Engineer: The target is UPF0102 protein B551_0207795 from Burkholderiales: MRTFKSTAHDPARRSAAGSGAGSETEAKDTSKARGERAEARALAYLQGQGLALVVRNYRCKGGELDLVMRAPDGTLVFVEVRSRSSDAFGGALASITVTKRQRILQAANHYLATLDHAPRCRLDVVAIGPRRLEWLRDAFGAGESE

The starting antibody Fv, numbered sequentially along each chain, is: VH: QVQLQQSDAELVKPGASVKISCKASGYDNTSYAMHWAKQKPEQGLEWIGYIIMLLGFTKYNEKFKGKATLTADKSSSTAYMQLNSLTSEDSAVYFCKRDGSRHWGQGTTLTVSS VL: DIQMTQSPASLSVSVGETVTITCRASENVKGGVAWYQQKQGKSPQLLVYANRPPADGVPSRFSGSGSGTQYSLKINSLQSEDFGSYYCQHFYRTPLTFGGGTRLEIK

Folding the sequences together gives this model.
Amino acid sequence: MRTFKSTAHDPARRSAAGSGAGSETEAKDTSKARGERAEARALAYLQGQGLALVVRNYRCKGGELDLVMRAPDGTLVFVEVRSRSSDAFGGALASITVTKRQRILQAANHYLATLDHAPRCRLDVVAIGPRRLEWLRDAFGAGESE
Amino acid sequence: QVQLQQSDAELVKPGASVKISCKASGYDNTSYAMHWAKQKPEQGLEWIGYIIMLLGFTKYNEKFKGKATLTADKSSSTAYMQLNSLTSEDSAVYFCKRDGSRHWGQGTTLTVSS
Amino acid sequence: DIQMTQSPASLSVSVGETVTITCRASENVKGGVAWYQQKQGKSPQLLVYANRPPADGVPSRFSGSGSGTQYSLKINSLQSEDFGSYYCQHFYRTPLTFGGGTRLEIK
Repeated sequence: MRTFKSTAHDPARRSAAGSGAGSETEAKDTSKARGERAEARALAYLQGQGLALVVRNYRCKGGELDLVMRAPDGTLVFVEVRSRSSDAFGGALASITVTKRQRILQAANHYLATLDHAPRCRLDVVAIGPRRLEWLRDAFGAGESE
Repeated sequence: QVQLQQSDAELVKPGASVKISCKASGYDNTSYAMHWAKQKPEQGLEWIGYIIMLLGFTKYNEKFKGKATLTADKSSSTAYMQLNSLTSEDSAVYFCKRDGSRHWGQGTTLTVSS
Repeated sequence: DIQMTQSPASLSVSVGETVTITCRASENVKGGVAWYQQKQGKSPQLLVYANRPPADGVPSRFSGSGSGTQYSLKINSLQSEDFGSYYCQHFYRTPLTFGGGTRLEIK
């Protein structure tokens, strides 16, 4: 079992170093910066819905997960966060490629192998546009790569 | 309430393989672990392992690694257990059970006879 | 592997009596114990987890208790339909081993 370390930068290390406005922000938002903000917003939303954070940016060989959360009933919830340039969320689930789904499943299975016993499990997607957030519960699983 | 329907009894020869099915109906079953157990009268119940259909994740009792292979078809909510290289020691009733459910599958009797 | 030592192996009792069946785990299983009933010719059914109410549809005369390595199933005021076999199982760490069973017979 491999100790996971987030490959998304520790926000304290690089993100908005202590202020709400940095001079480097005259350039457009980077794709990475948008993804980090979307992940933070998704986390805050899910915590407001009663889920507890277990780990962020879990990685293993061949896999990664944006968030691992725990529901009040003990269900382990694996979350993929999708950042969108518009609020038109139609087909958000279809936008996750077969390869990306396999990477998410690989990381979920790697995480489960570290546990003594299996909890109930779920895979969710949170899609975040400029003004909207959509939470898709039970979004996909193994064998749904059609 | 979950209902678990197992495949019919099997009579097979030593050395063969068999695949036992367990179809789950009712509530959402793919997020829970599906366990398998073996029962011989003189040996009681033995835990074989489990599969989480949603993820394809498996855990095995080390005693049954190489003997049993757990798979699932998530779309049909069906778990499978394949038993390989059968001997008379594999003759038993095999049960599936979903984690937390009151009722188990009805059992599948496997008889390995020459 | 965690061993579950279940006792007694068999017990002959009359309707109306109170029965206690025990399981000793070879190491601390932190309350992760389940009890099952199996009637002859049938599959097992979950009765109760240690220190929890009985499963839905299970009579309240069944109760499970214990901590650490010591666990008990108690059946108050035994009924004629309670005869059969009883098994404990731990679910703390794989393999999730069962106790050897207790056959409960009518006296």

Analyst: Every structure and binding outcome here is computed and would need experiments to confirm it.

Engineer: The first mutant combines heavy-chain F57E and K59F with light-chain T94Y. Phe57 lies against target Asn109, Leu112 and Ala113, while the other two only graze the target. How does it fare?

Analyst: It ranks far lower than the starting design, which remains the reference. No reliable pose emerges. Putting a charge on a largely nonpolar helix face is a plausible cause.

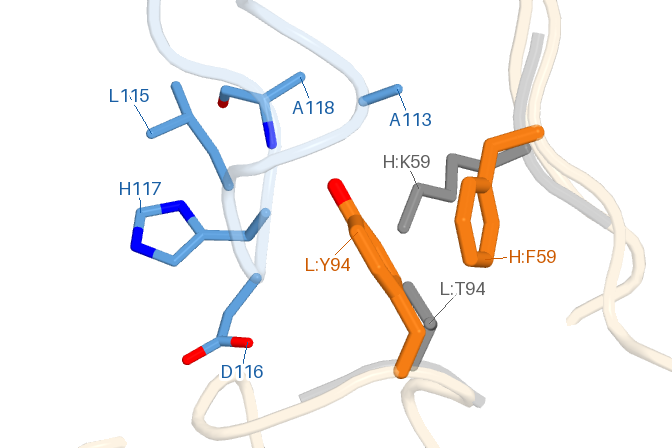
Light-chain T94Y and heavy-chain K59F overlaid on the reference pose, old side chains gray and new orange, near target Ala113, Leu115 and Asp116 in blue. Dashes in these pictures mark polar contacts in a single prediction; the text counts only contacts that most of the models share.

Engineer: What about heavy-chain L55V with light-chain G32S and Y92L? Leu55 touches target Leu112, Cys121 and Leu123; the others make little or no contact.

Analyst: This comes out ahead in the prediction and becomes the reference. Val55 meets target Leu105 and Cys121, keeping a backbone hydrogen bond to Asn109, and heavy-chain Ile52 and Phe57 gain contacts. A shorter side chain may seat the loop better, though the light-chain substitutions could contribute.

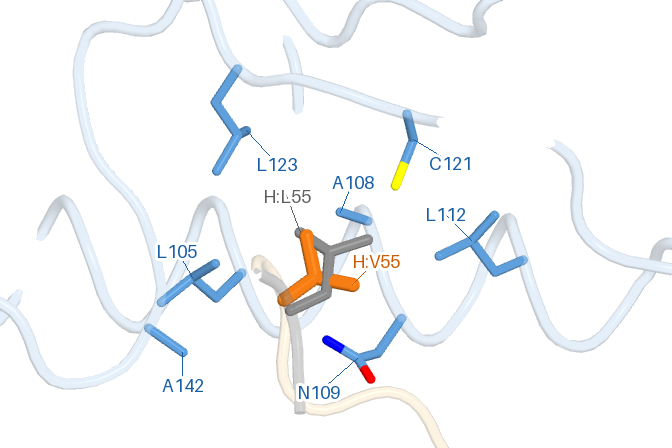
Heavy-chain L55V near target Leu105, Asn109 and Cys121.

Engineer: And heavy-chain V55I at that Leu105 contact, with light-chain R52K, where arginine has no steady partner?

Analyst: It ranks about level, so the reference stays. Ile55 trades target Cys121 for Leu112 and Leu123, while neighbouring binder residues lose contacts, perhaps cancelling any gain.

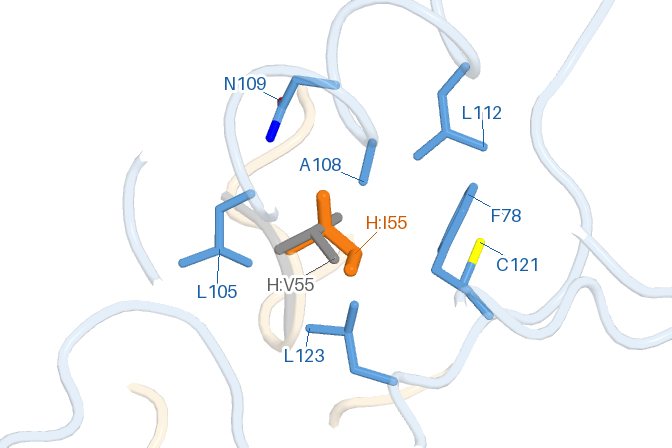
Heavy-chain V55I near target Leu105, Leu112 and Leu123.

Engineer: Suppose the same valine changes through heavy-chain V55F, alongside M34I, off the interface?

Analyst: That ranks worse. Phe55 reaches further, adding target Phe78, Ala108 and Leu112, but heavy-chain Leu54 loses its backbone hydrogen bond with target Ala142. The ring probably displaces its own loop.

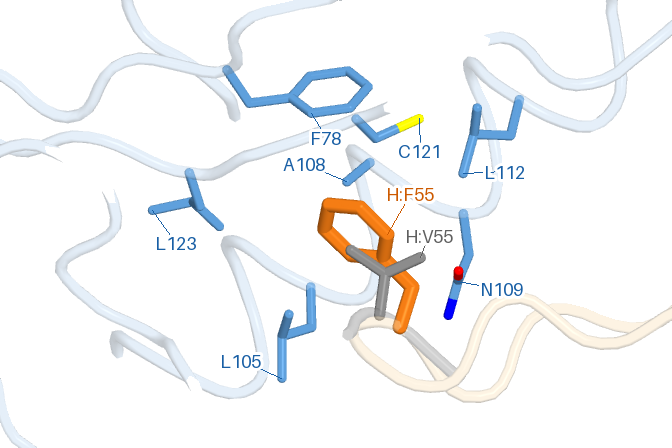
Heavy-chain V55F near target Phe78, Ala108 and Leu112.

Engineer: How about heavy-chain S31F and L54E with light-chain T94Y? Ser31 hydrogen-bonds to target Arg120 and Cys121, Leu54 contacts Arg122 and Ala142, and Thr94 brushes Asp116.

Analyst: The mutant falls far behind in the prediction, with no dependable pose. Losing serine's hydroxyl or charging a hydrophobic position could each hurt.

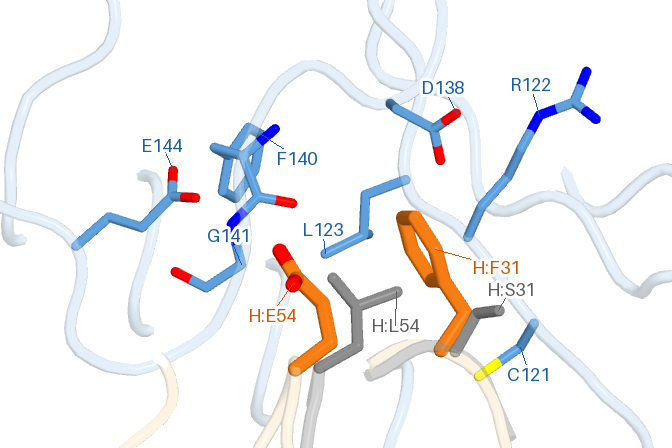
Heavy-chain S31F and L54E overlaid on the reference pose near target Cys121 and Arg122.

Engineer: Take heavy-chain V55L with light-chain R52S and T94S. Of these, only Val55 has firm contacts, with target Leu105, Asn109 and Cys121.

Analyst: It ranks lower. Leu55 recovers its original contacts, while heavy-chain Tyr50 loses contacts with target His117 and Ala118, and Ile52 leaves Cys121. Again, extra bulk seems to cost the neighbours.

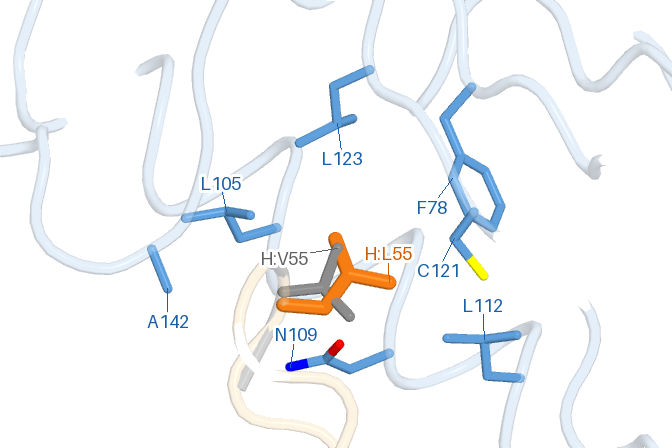
Heavy-chain V55L near target Leu112, Cys121 and Leu123.

Engineer: What of heavy-chain R102D with light-chain F91N and T94S? Arg102 has no steady contact, Phe91 skims target His117, and Thr94 skims Asp116.

Analyst: This ranks higher and is the new reference. The new residues are no more engaged than the old, and some heavy-chain contacts disappear, so the contacts don't explain it.

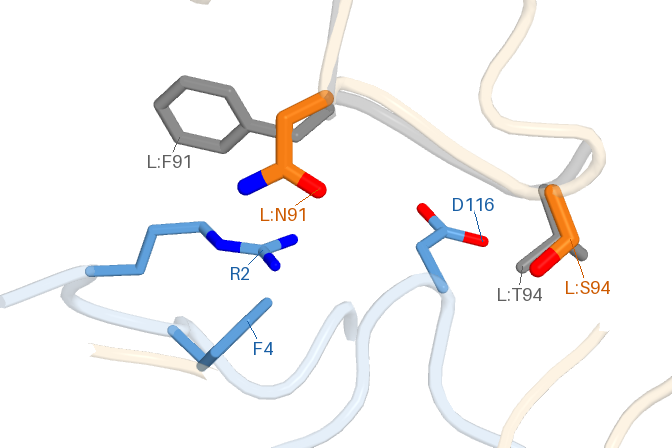
Light-chain F91N and T94S near target Arg2, Phe4 and Asp116.

Engineer: Next are heavy-chain T30I and V55F with light-chain N91Y. Thr30 has no stable partner, Val55 rests on target Leu105, and Asn91 grazes His117.

Analyst: The mutant comes out behind. Ile30 reaches target Gly141 and Ala142, Phe55 packs broadly, and Tyr91's backbone bonds to His117. Yet the pose moves, and heavy-chain Leu54 and Phe57 lose backbone hydrogen bonds, which may matter more than added packing.

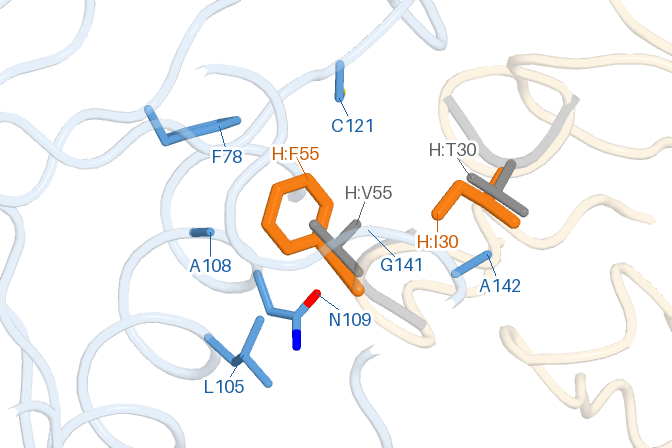
Heavy-chain V55F and T30I near target Phe78, Gly141 and Ala142.

Engineer: And changing that valine and asparagine through heavy-chain V55I and light-chain N91Y, plus heavy-chain S101M at a noncontacting position?

Analyst: It ranks far worse. Ile55 adds target Leu112 and Leu123, Tyr91 meets target Phe4, and Met101 stays unengaged. These contacts give no clear cause. Isoleucine was tolerated earlier, so the other substitutions or the changed background may be responsible.

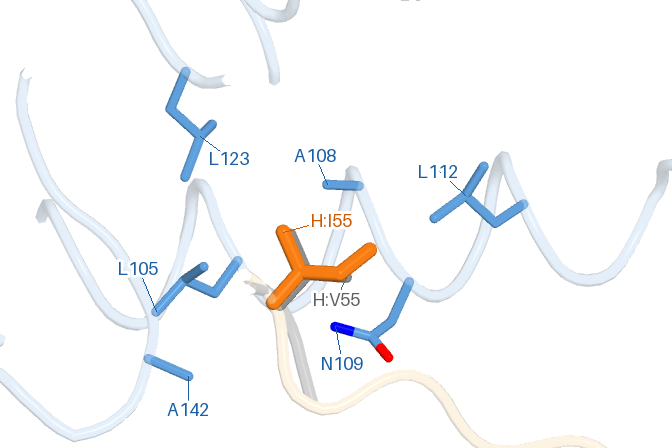
Heavy-chain V55I near target Leu105, Leu112 and Leu123.

Engineer: What happens with heavy-chain F57L and light-chain S94L? Phe57 covers target Asn109, Leu112 and Ala113, and Ser94 brushes Asp116.

Analyst: The pair ranks better and becomes the reference. Leu57 covers the same residues without phenylalanine's backbone bond to Asn109, and Leu94 has no steady contact. In a shifted pose, heavy-chain Lys19 forms a salt bridge with target Glu144, and Ile52 meets Leu112 and Ala118. The smaller hydrophobe may permit this resettling, though neither substitution appears alone.

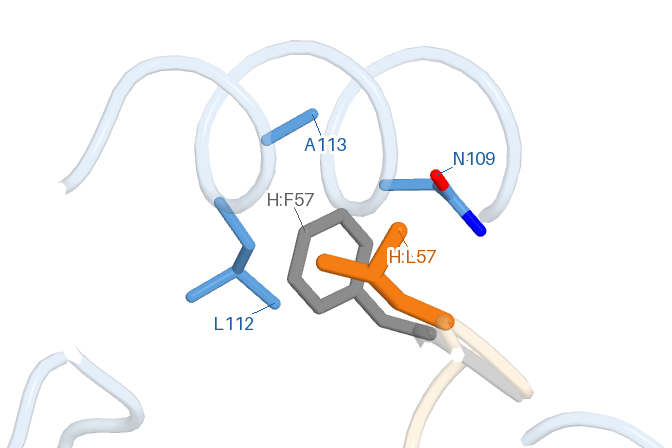
Heavy-chain F57L near target Asn109, Leu112 and Ala113.

Engineer: Consider heavy-chain L54S, G56V and L57Y. Leu54 now nestles against target Phe78, Cys121, Arg122 and Leu123, Gly56 skims Asn109 and Ala142, and Leu57 covers the helix.

Analyst: That ranks lower. Ser54 hydrogen-bonds to target Cys121 but abandons Phe78 and Leu123, Val56 adds contacts, and Tyr57 loses Ala113. The Glu144 salt bridge also goes. These losses likely outweigh the additions.

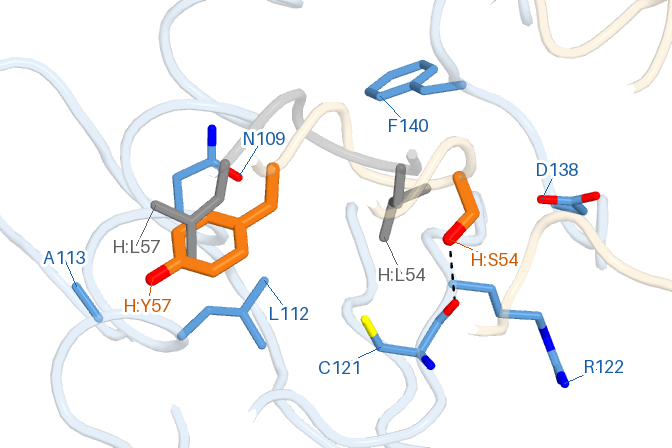
Heavy-chain L54S and L57Y near target Leu112, Cys121 and Arg122.

Engineer: And heavy-chain V55I with L57F? Both old residues touch target Asn109 and Leu112, with Val55 also on Ala108 and Leu57 on Ala113.

Analyst: The prediction puts it behind. Ile55 reaches target Leu105, Cys121 and Leu123, and Phe57 keeps the helix contacts. The pose shifts, losing the Glu144 salt bridge and heavy-chain Ile52's contacts with Leu112 and Ala118. Added bulk may undo the earlier resettling.

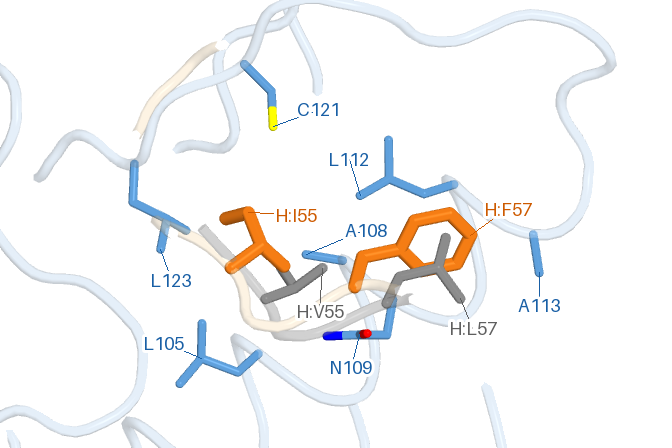
Heavy-chain V55I and L57F near target Leu105, Leu112 and Ala113.

Engineer: How do heavy-chain T30H, Y32D and V55S fare? Thr30 grazes target Cys121 and Asp138, Tyr32 lies against and hydrogen-bonds to Arg120, and Val55 sits on the helix.

Analyst: They rank far lower, and no pose is trustworthy. Stripping both an aromatic contact and a hydrophobic one may be too costly.

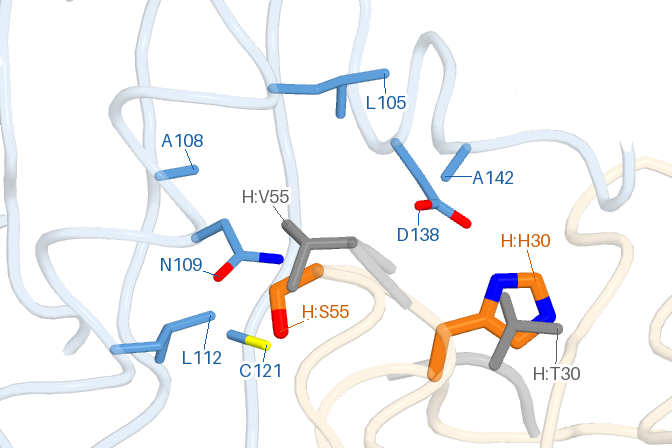
Heavy-chain V55S and T30H overlaid on the reference pose near target Leu112, Cys121 and Asp138.

Engineer: What about heavy-chain V55L and L57A, both replacing residues on target Asn109 and Leu112?

Analyst: This ranks worse. The pose moves, Leu55 turns to target Phe78 and Cys121 and loses its Asn109 hydrogen bond, and Ala57 hardly reaches the helix. Alanine is probably too short and leucine too long.

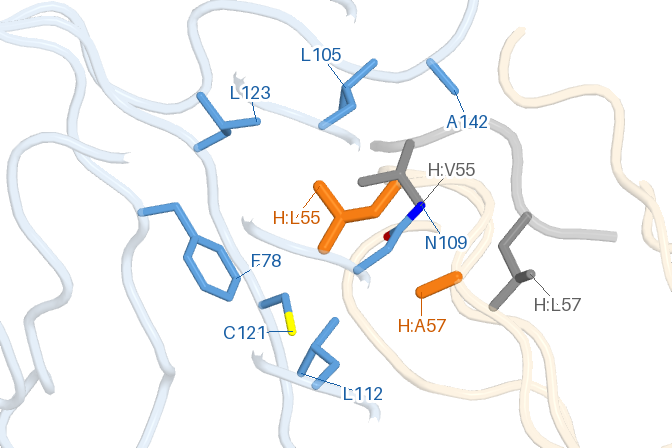
Heavy-chain V55L and L57A near target Phe78, Asn109 and Cys121.

Engineer: Which design leads overall?

Analyst: The one carrying heavy-chain L55V, F57L and R102D and light-chain G32S, F91N, Y92L and T94L, which ranks far above the start and has a confidently predicted interface: VH: QVQLQQSDAELVKPGASVKISCKASGYDNTSYAMHWAKQKPEQGLEWIGYIIMLVGLTKYNEKFKGKATLTADKSSSTAYMQLNSLTSEDSAVYFCKRDGSDHWGQGTTLTVSS VL: DIQMTQSPASLSVSVGETVTITCRASENVKGSVAWYQQKQGKSPQLLVYANRPPADGVPSRFSGSGSGTQYSLKINSLQSEDFGSYYCQHNLRLPLTFGGGTRLEIK

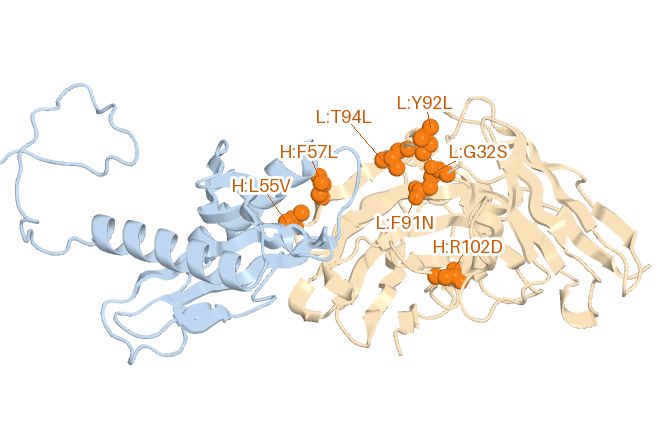
The final complex, target pale blue and binder pale orange, with side chains changed from the start as orange spheres.

Engineer: So what does this target want from a binder?

Analyst: The predictions favor a hydrophobic heavy-chain CDR-H2 of modest bulk: leucine at 54 against target Phe78 and Cys121 to Leu123, and Ile52, Val55 and Leu57 around target Leu112. Backbone hydrogen bonds to target Asn109 and Ala142 hold that loop. Polar contacts flank it, with heavy-chain Asp28, Ser31 and Tyr32 engaging target Arg120, and framework Lys19 and Lys74 pairing with target Glu144 and Asp138.

Because the substitutions come in groups, individual preferences are inferences. Still, the predictions argue against polar or charged residues at heavy-chain 54, 55 and 57, leucine or phenylalanine at 55, alanine at 57, and disturbing Arg120's partners. Extra packing seems unhelpful when it unseats the rest of the loop.